# Nanobody mutants against a NifU C-terminal domain protein

The target was the NIF system FeS cluster assembly NifU C-terminal domain-containing protein from the FCB group.

Target sequence: MSLEEKVEKALETVRPYLKADGGDVKVIEITEDGIVKVEMIGACGSCSISPITLKTGIEQAILSHVSEIKSVVAINLAEIKERNGLSDNFCGTVKKS

Starting nanobody, numbered sequentially along the chain: ELQLVESGGGLVQAGGSLTVSCAASGRGSSKAPMGWSRQAPGKERELVAVISNDGYANYADTVKGRFTISRDNAKNTLYLQMNSLKPEDTAMYYCAAPRPGSFRYSYWGQGTQVTVSG

A model of the two together, with the target as the first chain:
């Protein structure tokens, strides 16, 4: 089983969470030194999820299951943080305290 | 079902340190990350730190290097160690958990007030 196949299999443990929240994840690159670069998909518009929460869930999935991987980088994390901020994400009706 | 109770807030001088705690009880285990958020008067609630079930932590840029999130799964307790506190860290601090099957936060505690004078 290739390293790419191992990483994809690991991501399947987190994809139900991502898809339930209107998103997905794509593997862009796995580097020789064990870095997985991913792109978070579907985190846009009026319904968004905290980008650090998404990255953390993806990290746990990959690092827990694939010992060859040392770290995970979301290549579009800065873009998503700028667009969505750090609010606790709520879809639909927004309720401000 | 899931109940979250924050504690440990208080008044602290700028540059000081404080640890807040969150006790979780009731319906159990989400594999999704848990986090700490805060809300200052007149501002939107913001997520400042997140930790996975296995201990992988990530932070908002505004607190990175100063705050440390940790968890004790045996005690169902989440911690936030806050160092080098600034007046702008003054806020009500809430721990947060998602509902099962989601990364969206659905459970919140009552909050614990942290006030940084300086």
């Amino acid at each position: 089983m290739s390293l790419e196949e191992k990483v994809e299999k690991a991501l399947e443990t987190v994809r139900p969470y991502l898809k339930a929240d209107g998103g997905d994840v794509k593997v862009i690159e796995i580097t020789e030194d064990g870095i997985v670069k991913v792109e978070m998909i579907g985190a846009c518009g009026s319904c968004s999820i905290s980008p650090i929460t998404l990255k953390t869930g993806i990290e746990q999935a990959i690092l827990s299951h694939v010992s060859e991987i040392k770290s995970v980088v979301a290549i579009n994390l800065a873009e998503i943080k700028e667009r969505n901020g750090l609010s606790d994400n709520f879809c639909g009706t927004v309720k401000k305290s | 079902e899931l109940q979250l109770v924050e504690s440990g807030g208080g008044l602290v001088q700028a540059g000081g340190s404080l640890t807040v705690s969150c006790a979780a009880s009731g319906r159990g285990s989400s594999k999704a990350p848990m986090g700490w958020s805060r809300q200052a008067p007149g501002k939107e609630r913001e997520l400042v730190a997140v930790i996975s079930n296995d201990g992988y932590a990530n932070y908002a840029d505004t607190v990175k290097g100063r705050f440390t999130i940790s968890r004790d799964n045996a005690k169902n307790t989440l911690y936030l160690q806050m160092n080098s506190l600034k007046p702008e860290d003054t806020a009500m601090y809430y721990c947060a958990a998602p509902r099962p099957g989601s990364f969206r936060y659905s459970y919140w505690g009552q909050g614990t007030q942290v006030t940084v004078s300086g």

All structures and effects on binding described here were computed predictions, not laboratory measurements.

## N53→Q/F103→I

The binder's N53, in CDR2, hydrogen-bonded through its backbone to target Q60. In CDR3, F103 nestled among target V14, Y17, L18, L54 and G57, its backbone bonding to D21. The mutant ranked far worse than the starting design and could not be placed reliably. Isoleucine may have underfilled the hydrophobic pocket, although the mutations were not separated.

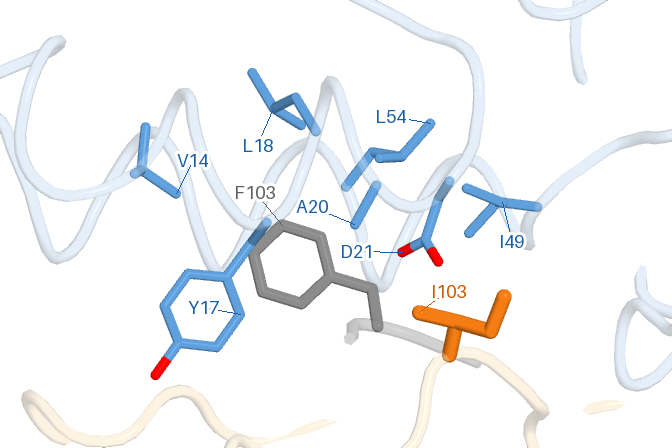
F103→I overlaid on the earlier pose, with the old side chain gray, the new one orange and target residues, including Y17, L18 and L54, blue. Dashes in these pictures mark polar contacts in a single prediction; the text follows the consensus of the predictions, so the two can differ.

## D54→N/Y56→K

In CDR2, D54 hydrogen-bonded to target Q60 and S64, while Y56 lay against target Q60 and L63. The ranking hardly moved, and the starting design remained the current lead. Asparagine kept only the S64 bond, lysine leaned on target E59, and binder S37 lost its bond to target D88. This polar patch appeared tolerant of change.

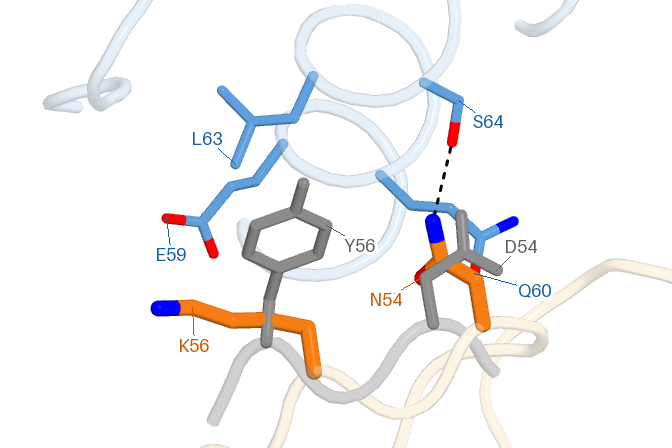
D54→N/Y56→K beside target E59, Q60, L63 and S64.

## F103→P

Proline replaced the binder's aromatic ring in the pocket around target Y17 and L18. This mutant was expected to be a far weaker binder. No dependable binding mode emerged, probably because proline lacks both phenylalanine's bulk and a backbone NH, and also constrains the loop.

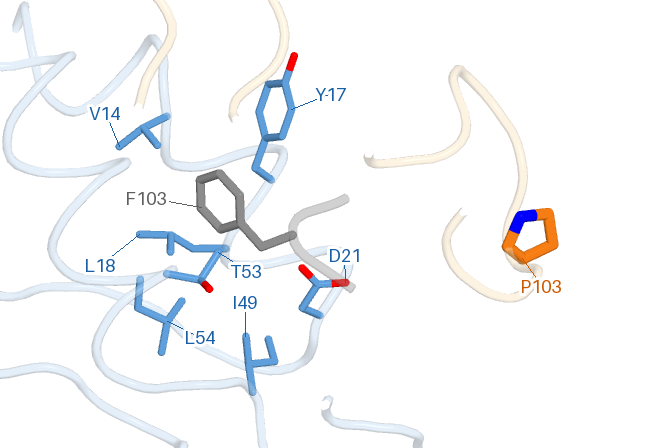
F103→P overlaid on the earlier pose, near target Y17, L18 and D21.

## V50→L/S102→Y

V50 in CDR2 touched target I52 and T56, and S102 in CDR3 hydrogen-bonded to target D21. The pair ranked far worse, leaving the binding geometry uncertain. Either larger side chain could have crowded the interface.

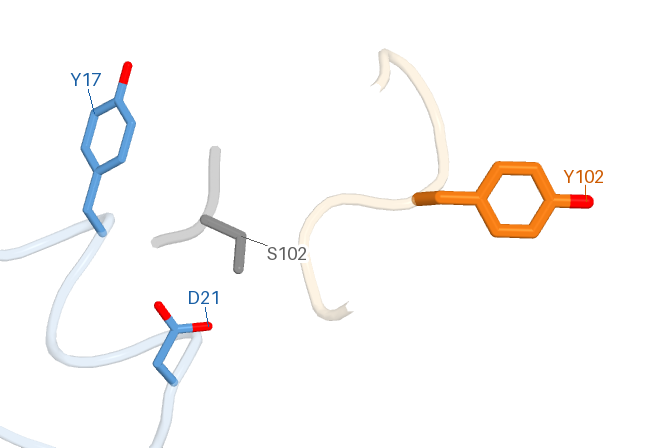
S102→Y superimposed on the earlier pose, beside target Y17 and D21.

## K31→Q/A32→F

In CDR1, the K31 backbone bonded to target Q60, and A32 rested on target Y17. A weaker binder was predicted, without a trustworthy pose. Phenylalanine may not have fitted alanine's space, though glutamine could also have contributed.

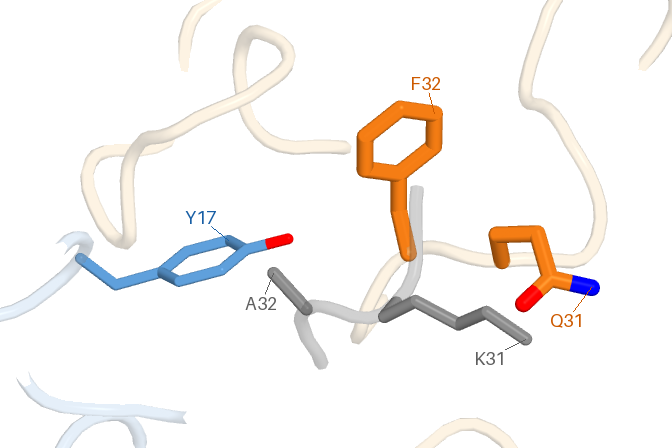
K31→Q/A32→F overlaid on the earlier pose, next to target Y17.

## V50→Y/N53→D

These CDR2 mutations replaced the valine against target I52 and T56 and the asparagine whose backbone bonded to target Q60. The mutant ranked far worse than the current lead, and its contacts were unresolved. Excess bulk at position 50 was again plausible, but the added negative charge was another candidate.

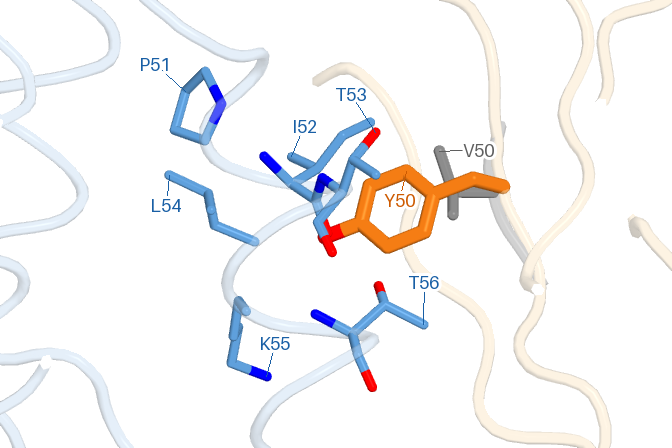
V50→Y placed on the earlier pose, along target residues P51 to T56.

## R104→N

R104 in CDR3 formed a salt bridge with target D21, hydrogen-bonded to its backbone and touched target C47, I49 and C91. With asparagine, the design ranked worse and had no reliable placement. A short, neutral side chain presumably supplied neither the reach nor the charge pairing.

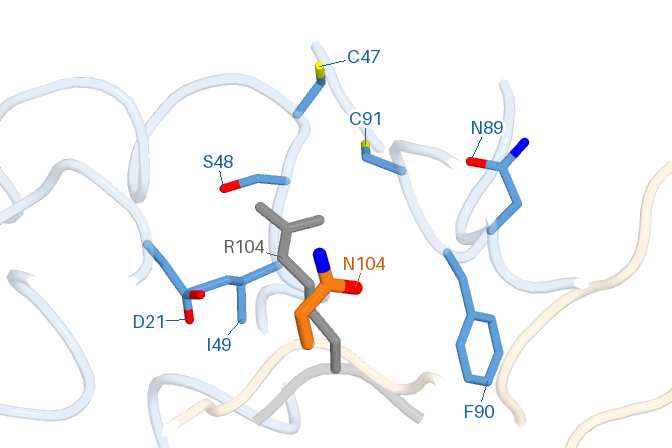
R104→N among target residues including D21, C47, I49 and C91.

## K31→I/P33→F

In CDR1, K31 made its backbone bond to target Q60, while P33 sat against target T53, T56 and G57. The mutant ranked about level with the current lead and was not kept. Isoleucine found no lasting partner, and phenylalanine retained target T56 and G57. Binder S52, N53 and D54 each lost a contact with target Q60. The contacts did not explain why the ranking held.

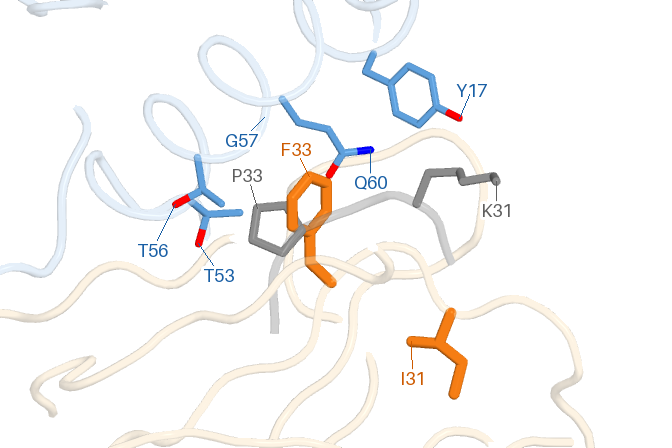
K31→I/P33→F with target Y17, T53, T56, G57 and Q60.

## G101→Y/F103→K

In CDR3, G101 only grazed target P16, Y17 and A20, whereas F103 occupied the hydrophobic pocket. Predicted binding was far weaker, with no convincing complex. Burying lysine's charge was probably costly, though replacing the flexible glycine may also have distorted the loop.

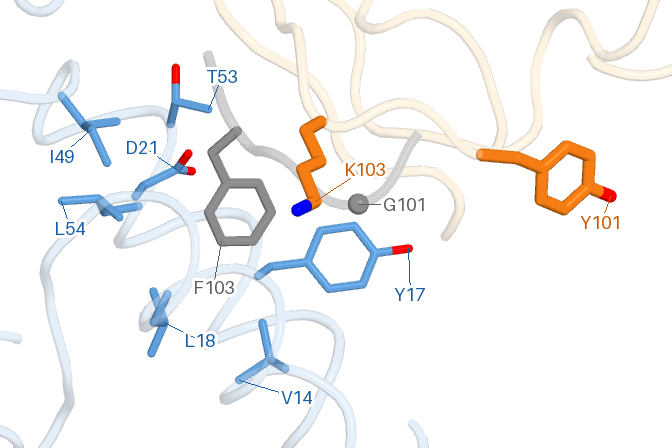
G101→Y/F103→K overlaid on the earlier pose, near target V14, Y17, L18 and L54.

## K31→T/N58→I

K31 in CDR1 contributed its backbone bond to target Q60. N58 in CDR2 touched target I52 and hydrogen-bonded to target T56 and E59. Together the mutations ranked far worse, and the pose was uncertain. Isoleucine's side chain cannot form hydrogen bonds, a likely cost that was not isolated from the threonine's effect.

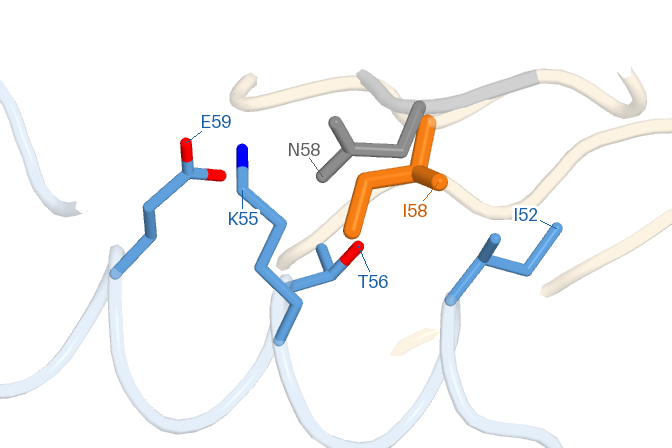
N58→I superimposed on the earlier pose, beside target I52, K55, T56 and E59.

## P33→H

Histidine replaced the CDR1 proline lying against target T53, T56 and G57. The result was expected to be a far weaker binder and could not be positioned with confidence. Since phenylalanine had been tolerated alongside K31→I, histidine's polarity seemed a likelier cause than size alone.

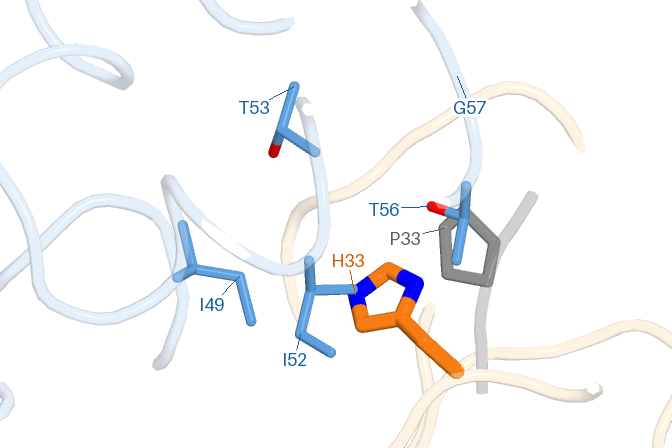
P33→H facing target I49, I52, T53, T56 and G57.

## S52→D

S52 in CDR2 touched and hydrogen-bonded to target Q60. Aspartate ranked far worse and gave no dependable interface. A larger, charged group may have been hard to accommodate so close to the target helix.

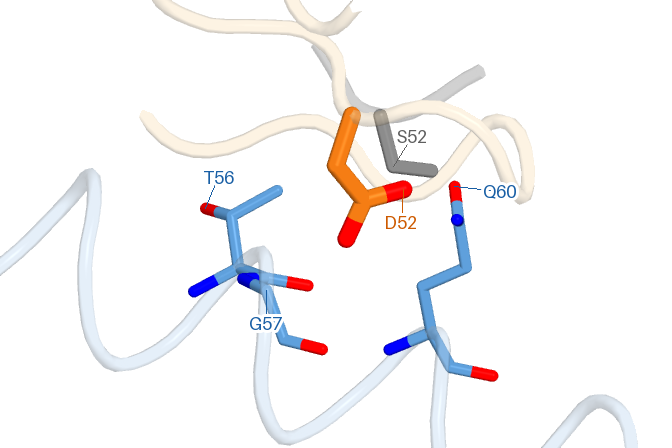
S52→D overlaid on the earlier pose, near target T56, G57 and Q60.

## S102→I

This mutation removed the CDR3 hydroxyl that bonded to target D21. It ranked far worse, with the binder's placement unsettled. As with tyrosine earlier, a bulky side chain probably fitted poorly beside that aspartate.

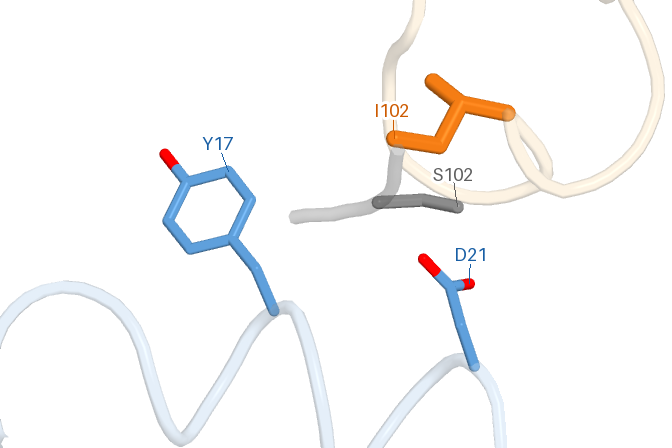
S102→I placed on the earlier pose, next to target Y17 and D21.

## D54→L/Y56→N

In CDR2, D54 bonded to target Q60 and S64, and Y56 covered target Q60 and L63. The mutant ranked better and became the current lead. Leucine lay against target Q60, L63 and S64, while asparagine touched L63 and hydrogen-bonded to target E59. Binder N58 gained contact with target K55, although P33 lost target T53, and S52 and S102 lost their hydrogen bonds. Nonpolar packing along the helix may have outweighed those losses, but neither mutation was tested alone.

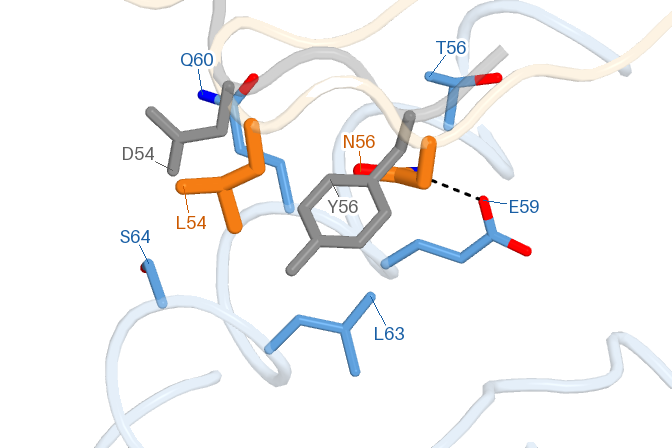
D54→L/Y56→N beside target E59, Q60, L63 and S64.

## N56→Y/Y59→A

In the new lead's CDR2, N56 contacted target E59 and L63, while Y59 merely brushed target I52. This mutant was expected to be a stronger binder, and both mutations were carried forward with L54. The restored tyrosine lay on target Q60 and L63, and alanine remained peripheral. Binder A32, P33 and S52 gained contacts with target Y17, T53 and Q60, respectively. Binder K31 lost its backbone bond, and L54 drew away from target L63 and S64. Broader aromatic packing or a resettled loop could have explained the gain.

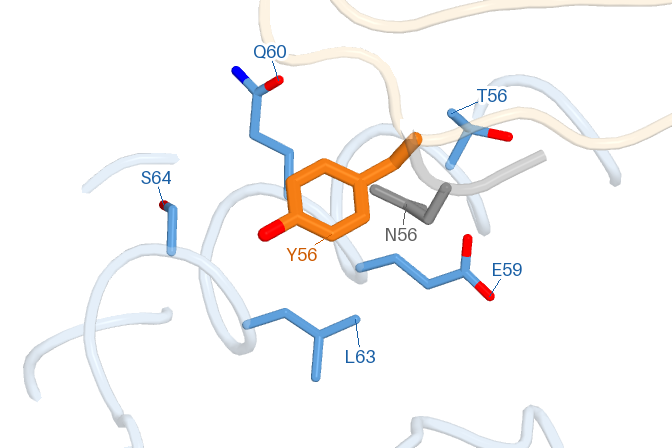
N56→Y near target E59, Q60 and L63.

## K31→I

In the current lead, K31 of CDR1 only skimmed target Y17 and Q60. Isoleucine ranked better and was kept. It settled against target V14 and Y17, while binder S30 gained a backbone bond to target Q60 and N53 lost a hydrogen bond there. The branched side chain probably extended the hydrophobic contact beside binder F103. It had found no such partners when paired with P33→F, suggesting that its benefit depended on context.

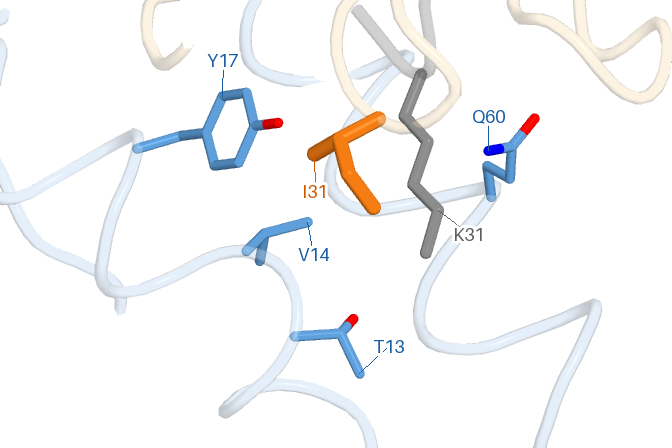
K31→I with target T13, V14, Y17 and Q60.

## K31→I/D54→L/Y59→A

The best design carried these three mutations, ranked far better than the start and had a confidently predicted interface.

Final sequence: ELQLVESGGGLVQAGGSLTVSCAASGRGSSIAPMGWSRQAPGKERELVAVISNLGYANAADTVKGRFTISRDNAKNTLYLQMNSLKPEDTAMYYCAAPRPGSFRYSYWGQGTQVTVSG

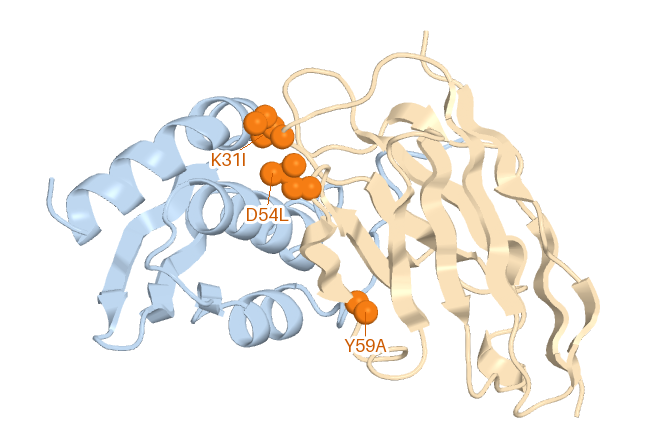
The whole final complex, with the target pale blue, the binder pale orange and the side chains of K31→I/D54→L/Y59→A as orange spheres.

## What this target wants from a binder

The predictions favored an aromatic side chain at binder position 103, in the pocket lined by target Y17, L18 and L54. They also favored a small polar residue at 102 and a long, positive one at 104, both facing target D21. A hydrophobic residue at binder 31 helped when it could reach target V14 and Y17.

Along the target helix bearing T56 and Q60, the preferred binder kept compact P33, V50 and S52, plus hydrogen-bonding N58. Binder positions 54 and 56 were more permissive, with leucine and tyrosine in the best design alongside A59. The evidence for 50, 54, 56, 58 and 59 came only from paired mutations.

The predictions disfavored removing the binder's F103 or R104, or introducing histidine at 33, aspartate at 52 or bulk at 102. Paired mutants also cautioned against enlarging 32 or 50.